How does a binder grip a glycine-rich loop that offers mostly backbone, with arginines and aromatic side chains on either side? That is the problem at this site on a bacterial acylphosphatase, and the binder here is a 118-residue nanobody. All structures and binding outcomes below are computed predictions, not experimental measurements.

Target: MVRRVSAYYSGMVQGVGFRFTAESIAGDLGVRGWVKNLRDGRVEIVAEAEEGALKDFLGRIEQSLSRYIRDADVKWQEPTGEFSEFRIAF

Starting nanobody: QVQLVESGGGLVQAGGSLRLSCAASGSVSSIGFVGWYRQAPGKERELVAAIVIFDGFTYYADSVKGRFTISRDNAKNTVYLQMNSLKPEDTAVYYCAADLFGDTSDYWGQGTQVTVSS

Folding the sequences together gives this model.
Amino acid sequence: MVRRVSAYYSGMVQGVGFRFTAESIAGDLGVRGWVKNLRDGRVEIVAEAEEGALKDFLGRIEQSLSRYIRDADVKWQEPTGEFSEFRIAF
Amino acid sequence: QVQLVESGGGLVQAGGSLRLSCAASGSVSSIGFVGWYRQAPGKERELVAAIVIFDGFTYYADSVKGRFTISRDNAKNTVYLQMNSLKPEDTAVYYCAADLFGDTSDYWGQGTQVTVSS
């Protein structure tokens, strides 16, 4: 079942390759969507995939970047089907 | 803002080695992360190795673990990618990219071609 997440990450999350790491993991797992640095210092991810792949994606992000993440706010949503790839957004 | 310049690409036989350099200039103190990507014709770009500057943490893609090593020379503001045991599938344009503290942009070099012949 395809699902959607909207996630906000706080901490020392900009300047440490968060966006690049997320893009790499998404490519490995076939996750579609985007990752973006926000002006308030957070990182935002919007992602869609099969539910199992999406859970694996979130888990690998936290495993790889936990040293930089102070807080993660993750919300599950209805999928839109709008994404064909995963990209770094601006 | 920063400028990144890659060098060290070339043609090499399978099993050979190359060392790529990513020299940074400009606001280099703001760089917190440098990554090496590669892109073969008709394929999406792939992050192959990266280093977090302030703590030295490194990342390697599974396809290059044990063969590639990323390192840095702070005095020269340069990050290196040592590529050993090269295979034809490593053929690509290699780019360095930087992630800067407090910056919403990313920065990319122009790329350097690596060609591995069998």

Numbering runs sequentially along each chain and follows no antibody scheme. Initially, the binder's Phe33 (CDR1) and Asp99 (CDR3) meet the target's Gly15, Val16 and Gly17 loop, while CDR2 lies against target Arg67 and Tyr68. Each round edits the running best, which begins as the starting design.

Round 1 changes aspartate 99 to alanine, and predicted affinity decreases. The carboxylate hydrogen-bonds to the backbone of target Gly15, Val16 and Gly17 and forms a salt bridge with target Arg19. Alanine merely rests against Gly15, and a new bridge from binder Asp106 to Arg19 apparently cannot compensate.

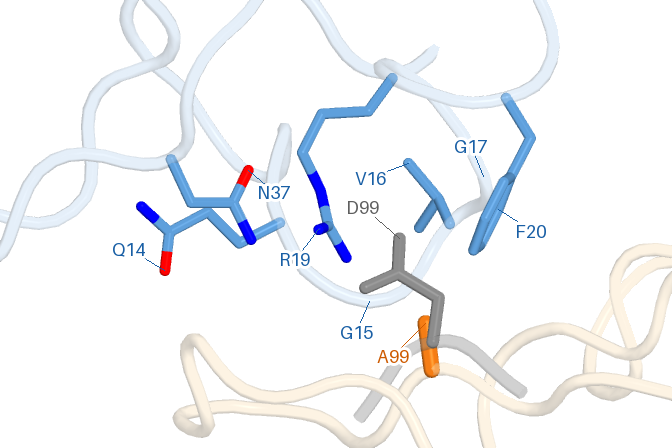
Aspartate 99 to alanine beside target Gly15, Val16, Gly17 and Arg19, with the old side chain gray, the new one orange and the target blue. In every panel, a dashed line is a polar contact in that particular model; the description keeps to bonds found in a majority of the models.

Round 2 combines phenylalanine 54 to glycine in CDR2 with aspartate 99 to glutamate, and computed binding goes down. Glycine gives up the ring's contacts with target Met12 and Tyr68. Glutamate keeps the salt bridge and reaches target Asn37, but loses target Val16 and Phe20. Either edit could be responsible.

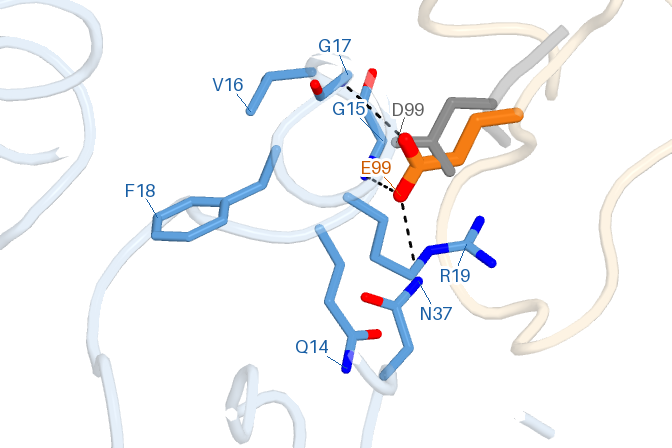
Aspartate 99 to glutamate near target Val16, Arg19 and Asn37.

With alanine 98 to tryptophan and glycine 102 to leucine, both in CDR3, the round 3 design is predicted to bind far more weakly. The original residues only graze target Phe20 and Gln14, respectively. The variant cannot be placed reliably, so its contacts offer no explanation.

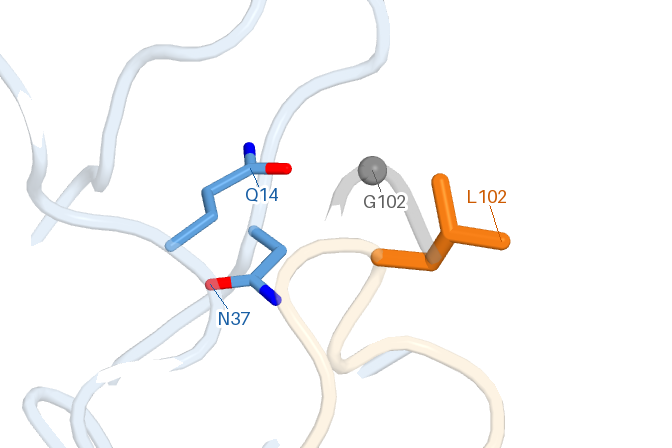
Glycine 102 to leucine, overlaid on the earlier design's pose near target Gln14 and Asn37.

Round 4 tries alanine 98 to tyrosine alone, which is predicted to be very damaging. Again no dependable pose emerges. Since alanine hardly meets the target, a large ring here may disturb the nanobody's own packing at the base of CDR3.

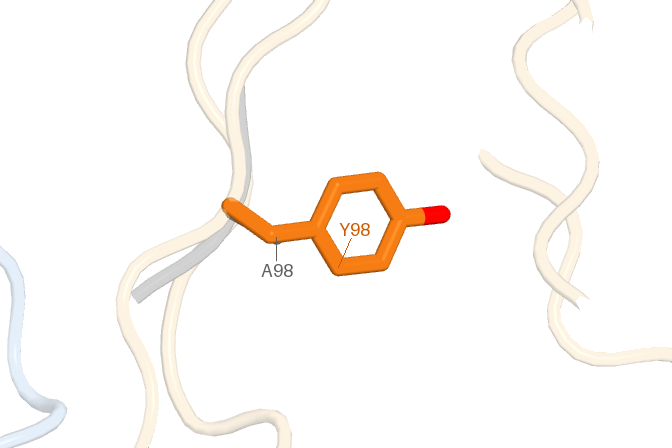
Alanine 98 to tyrosine, with no target residue near enough to draw.

In round 5, aspartate 55 to tyrosine (CDR2) joins phenylalanine 101 to tyrosine (CDR3), and predicted affinity decreases sharply. In the running best, Asp55 pairs with target Arg67 and hydrogen-bonds to target Tyr68, while Phe101 covers target Gly15. Removing the charge pair is a plausible cost, but the new pose is uncertain and neither edit is isolated.

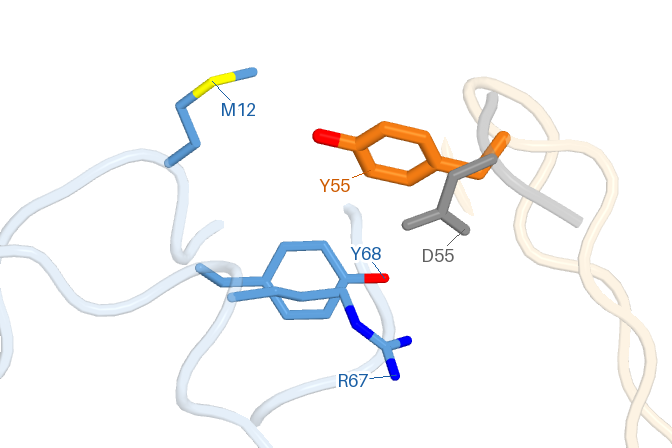
Aspartate 55 to tyrosine beside target Met12, Arg67 and Tyr68.

Round 6 changes isoleucine 53 to leucine and phenylalanine 57 to leucine in CDR2, and the design is predicted to bind more tightly. Position 53 has no lasting target contact in either form, and Leu57 leans on target Arg67 as phenylalanine does, so these contacts do not explain the gain. Both edits enter the running best.

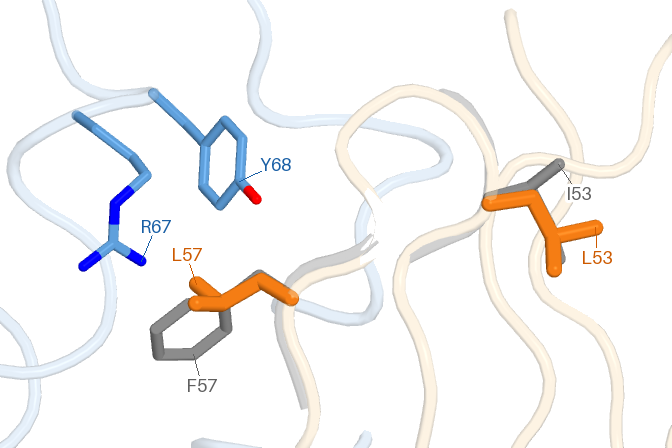
Isoleucine 53 to leucine and phenylalanine 57 to leucine, with target Arg67 and Tyr68.

Glycine 32 to phenylalanine, in CDR1, sends computed binding steeply down in round 7. The glycine just brushes target Gly15, and the variant has no trustworthy pose. There may be too little room for a ring, or the binder's loop may need glycine's backbone freedom.

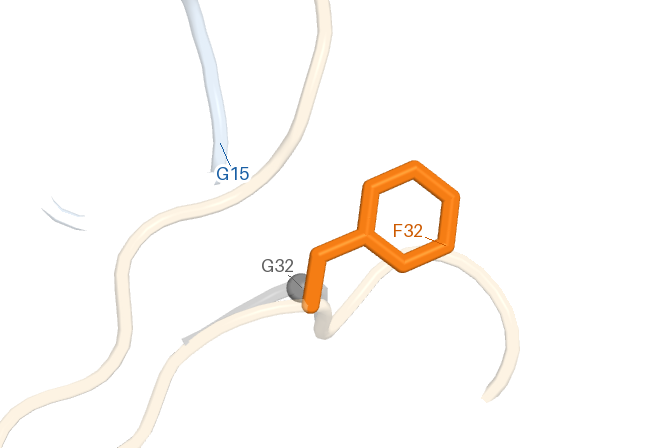
Glycine 32 to phenylalanine next to target Gly15.

Round 8 pairs leucine 100 to asparagine with threonine 104 to arginine in CDR3, and is predicted to be very damaging. Position 100 stays marginal to the interface. Arg104 gains a backbone hydrogen bond with target Arg19, but loses threonine's contact with target Asn37 and brings positive charge close to target Arg39. Repulsion may contribute, as may the loss of binder Asp99's bond to target Val16.

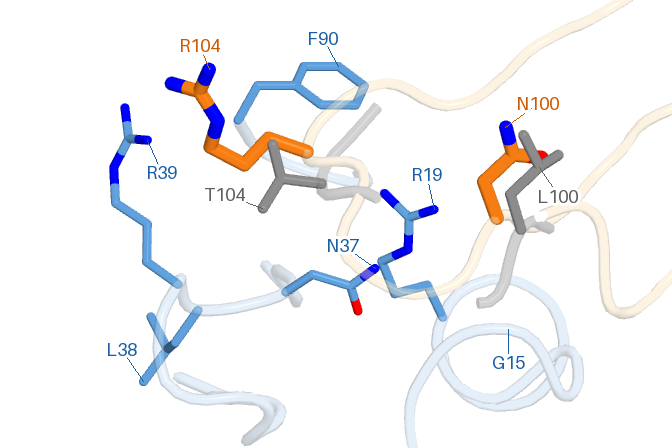
Leucine 100 to asparagine and threonine 104 to arginine among target Gly15, Arg19, Asn37 and Arg39.

For valine 52 to leucine (CDR2) with leucine 100 to glutamine, in round 9, predicted affinity decreases greatly. Leu52 presses against target Tyr68, which valine only skims, but binder Phe54 loses its contact with that ring. Gln100 remains peripheral. Hydrogen bonds rearrange too: binder Gly32 and Gly102 gain them, while binder Asp99 loses target Gly15 and binder Asp103 loses target Asn37. The new contacts may come at the expense of better ones.

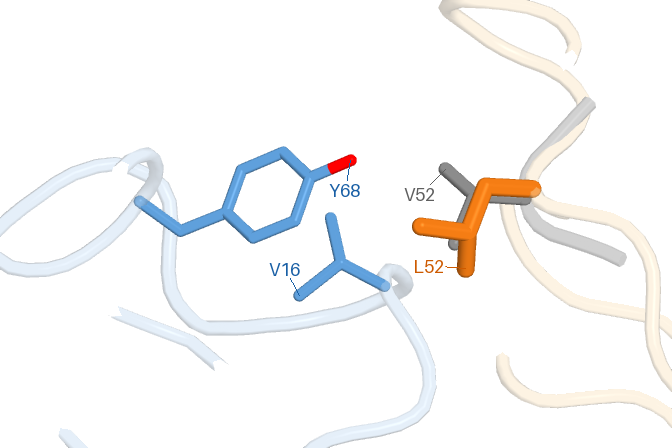
Valine 52 to leucine with target Val16 and Tyr68.

Round 10 makes the edits phenylalanine 33 to glutamine and leucine 57 to glutamine, and computed binding goes far down. Phe33 normally lies against target Val16, Gly17 and Phe20, and Leu57 against target Arg67. Polar amides may replace these nonpolar surfaces poorly, though there is no reliable pose to confirm it.

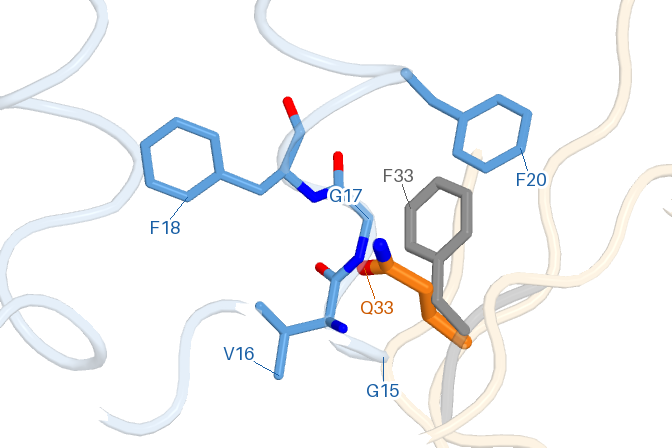
Phenylalanine 33 to glutamine, overlaid on the earlier design's pose near target Val16, Gly17 and Phe20.

Round 11 changes glycine 32 to threonine, and the variant is predicted to bind much more weakly. Threonine hydrogen-bonds to target Gly15, but binder Phe33 loses its backbone bond to that residue, binder Phe101 loses its packing there, and binder Asp99 releases target Val16. Together with round 7, this suggests that a side chain here spoils the surrounding fit.

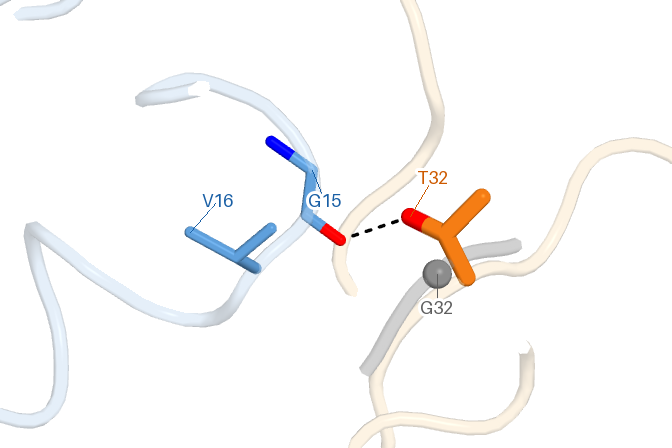
Glycine 32 to threonine beside target Gly15 and Val16.

Aspartate 99 to glutamate, alone in round 12, is predicted to be very damaging. The bridge to target Arg19 survives and a bond to target Asn37 appears, yet the contacts with target Val16 and Phe20 again vanish. The charge is unchanged, so the extra methylene probably misplaces the carboxylate.

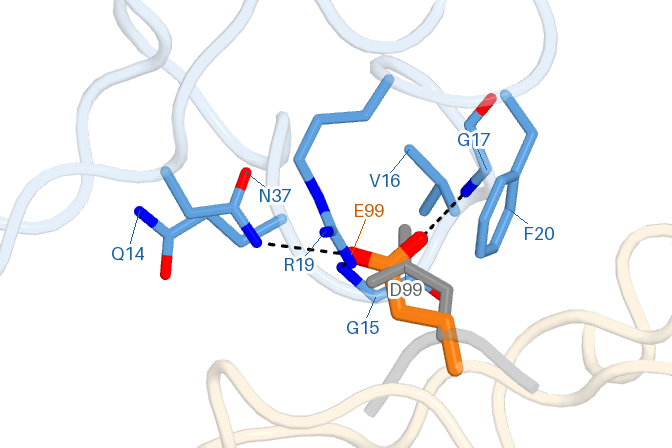
Aspartate 99 to glutamate with target Val16, Arg19, Phe20 and Asn37.

In round 13 the edit is threonine 104 to leucine, and predicted affinity increases. Leucine keeps the contacts with target Asn37 and Arg39, adds target Leu38, and gains a backbone hydrogen bond with target Arg19. Arginine makes that bond too in round 8, so leucine's advantage may be nonpolar reach without an unfavorable charge. It joins the running best.

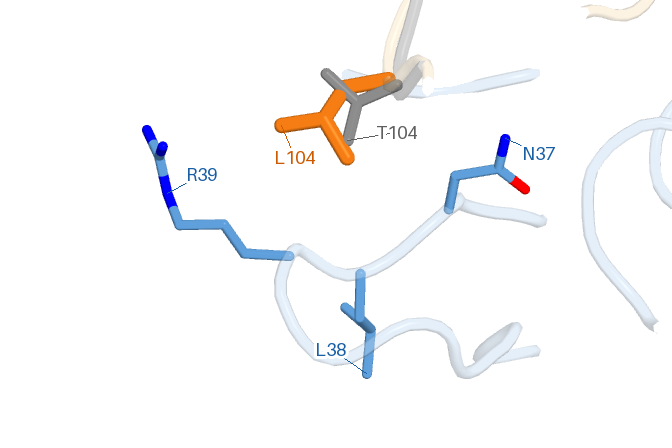
Threonine 104 to leucine against target Asn37, Leu38 and Arg39.

Round 14 brings leucine 57 to serine and tyrosine 59 to serine in CDR2, and computed binding goes up. Ser57 trades packing against target Arg67 for a hydrogen bond, while position 59 has no persistent target contact before or after. A hydroxyl suits arginine's polar tip, but the credit cannot be divided. Both edits carry forward.

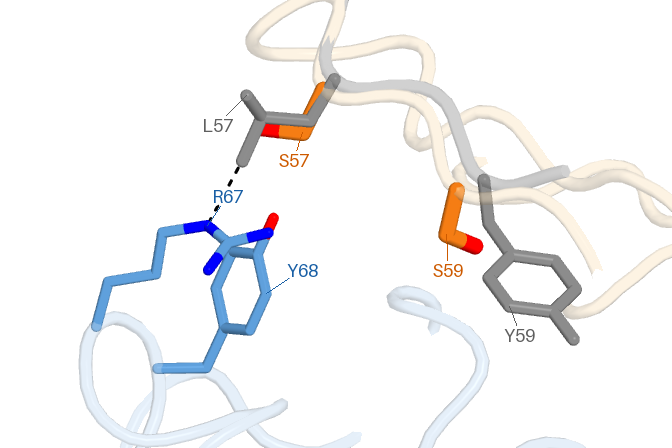
Leucine 57 to serine and tyrosine 59 to serine, with target Arg67 and Tyr68.

With phenylalanine 33 to serine and, in CDR3, serine 105 to tyrosine, the round 15 design is predicted to bind far more weakly. Both positions retain their backbone hydrogen bonds, and Tyr105 adds contact with target Phe90. Ser33 hydrogen-bonds to target Gly17 but no longer packs against it or target Phe20. The missing ring is a likely cause, although tyrosine could share the blame.

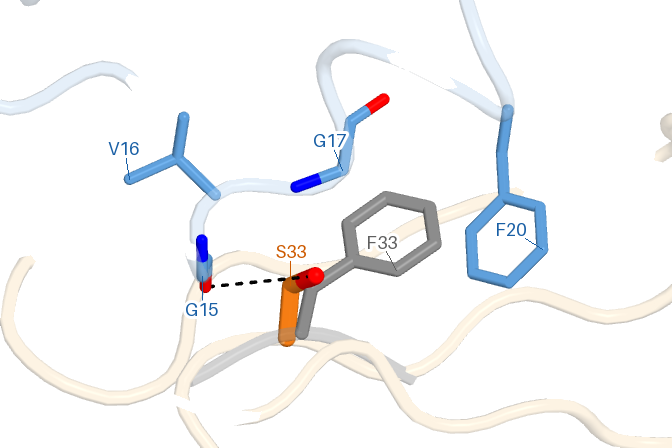
Phenylalanine 33 to serine near target Gly15, Val16, Gly17 and Phe20.

Round 16 changes aspartate 99 to asparagine, and predicted affinity decreases sharply. The neutral amide keeps the bond to target Gly17, but loses those to target Gly15 and Val16 and the bridge to target Arg19. Binder residues 103 to 105 also lose their backbone bonds to the target. Matching aspartate's size without its charge appears insufficient.

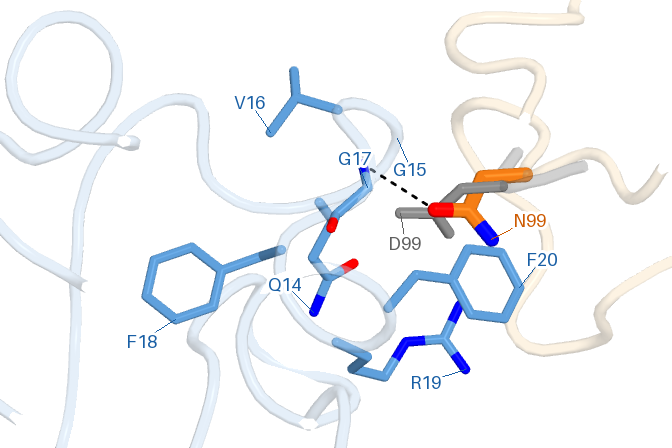
Aspartate 99 to asparagine beside target Gly15, Val16, Gly17 and Arg19.

For phenylalanine 101 to serine, in round 17, computed binding goes down. Serine only grazes target Gln14 and Gly15, and a new bond from binder Ser57 to target Tyr68 does not appear to compensate. A flat ring probably covers the exposed glycine better.

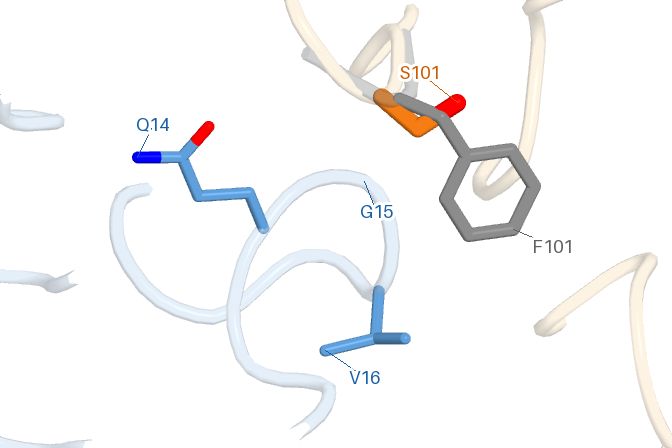
Phenylalanine 101 to serine near target Gln14, Gly15 and Val16.

The overall best is the round 14 design, which carries Leu53, Ser57, Ser59 and Leu104 and is predicted to bind far more tightly than the starting nanobody.

Final nanobody: QVQLVESGGGLVQAGGSLRLSCAASGSVSSIGFVGWYRQAPGKERELVAAIVLFDGSTSYADSVKGRFTISRDNAKNTVYLQMNSLKPEDTAVYYCAADLFGDLSDYWGQGTQVTVSS

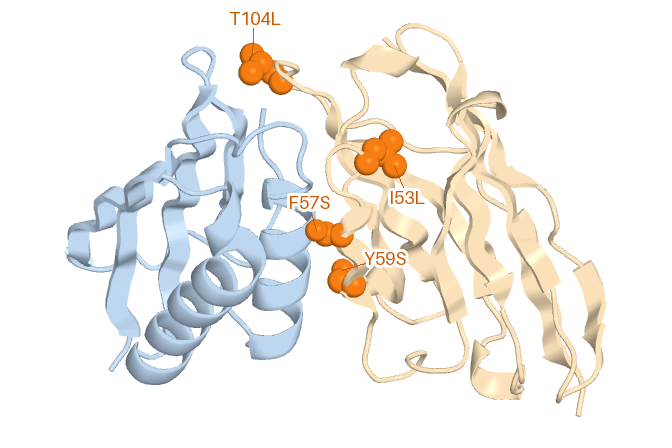
The final complex, with the target pale blue, the binder pale orange and the changed side chains as orange spheres.

For this target, the predictions favor a short, negatively charged side chain at binder position 99, where aspartate engages both the target's loop backbone and its Arg19. Around it, they favor glycine at 32, alanine at 98 and phenylalanine at 101, and probably phenylalanine at 33, which is only edited in pairs. Leucine at 104 suits the target's Asn37 to Arg39 stretch. In CDR2, also on paired evidence, the favored arrangement sets Phe54 against target Met12 and Tyr68, with acidic Asp55 and small, polar Ser57 facing target Arg67. The predictions argue against added bulk at binder positions 32 and 98, against lengthening or neutralizing Asp99, and more tentatively against positive charge near target Arg39. A new contact seems to be worth little if it loosens the hold on the glycine-rich loop.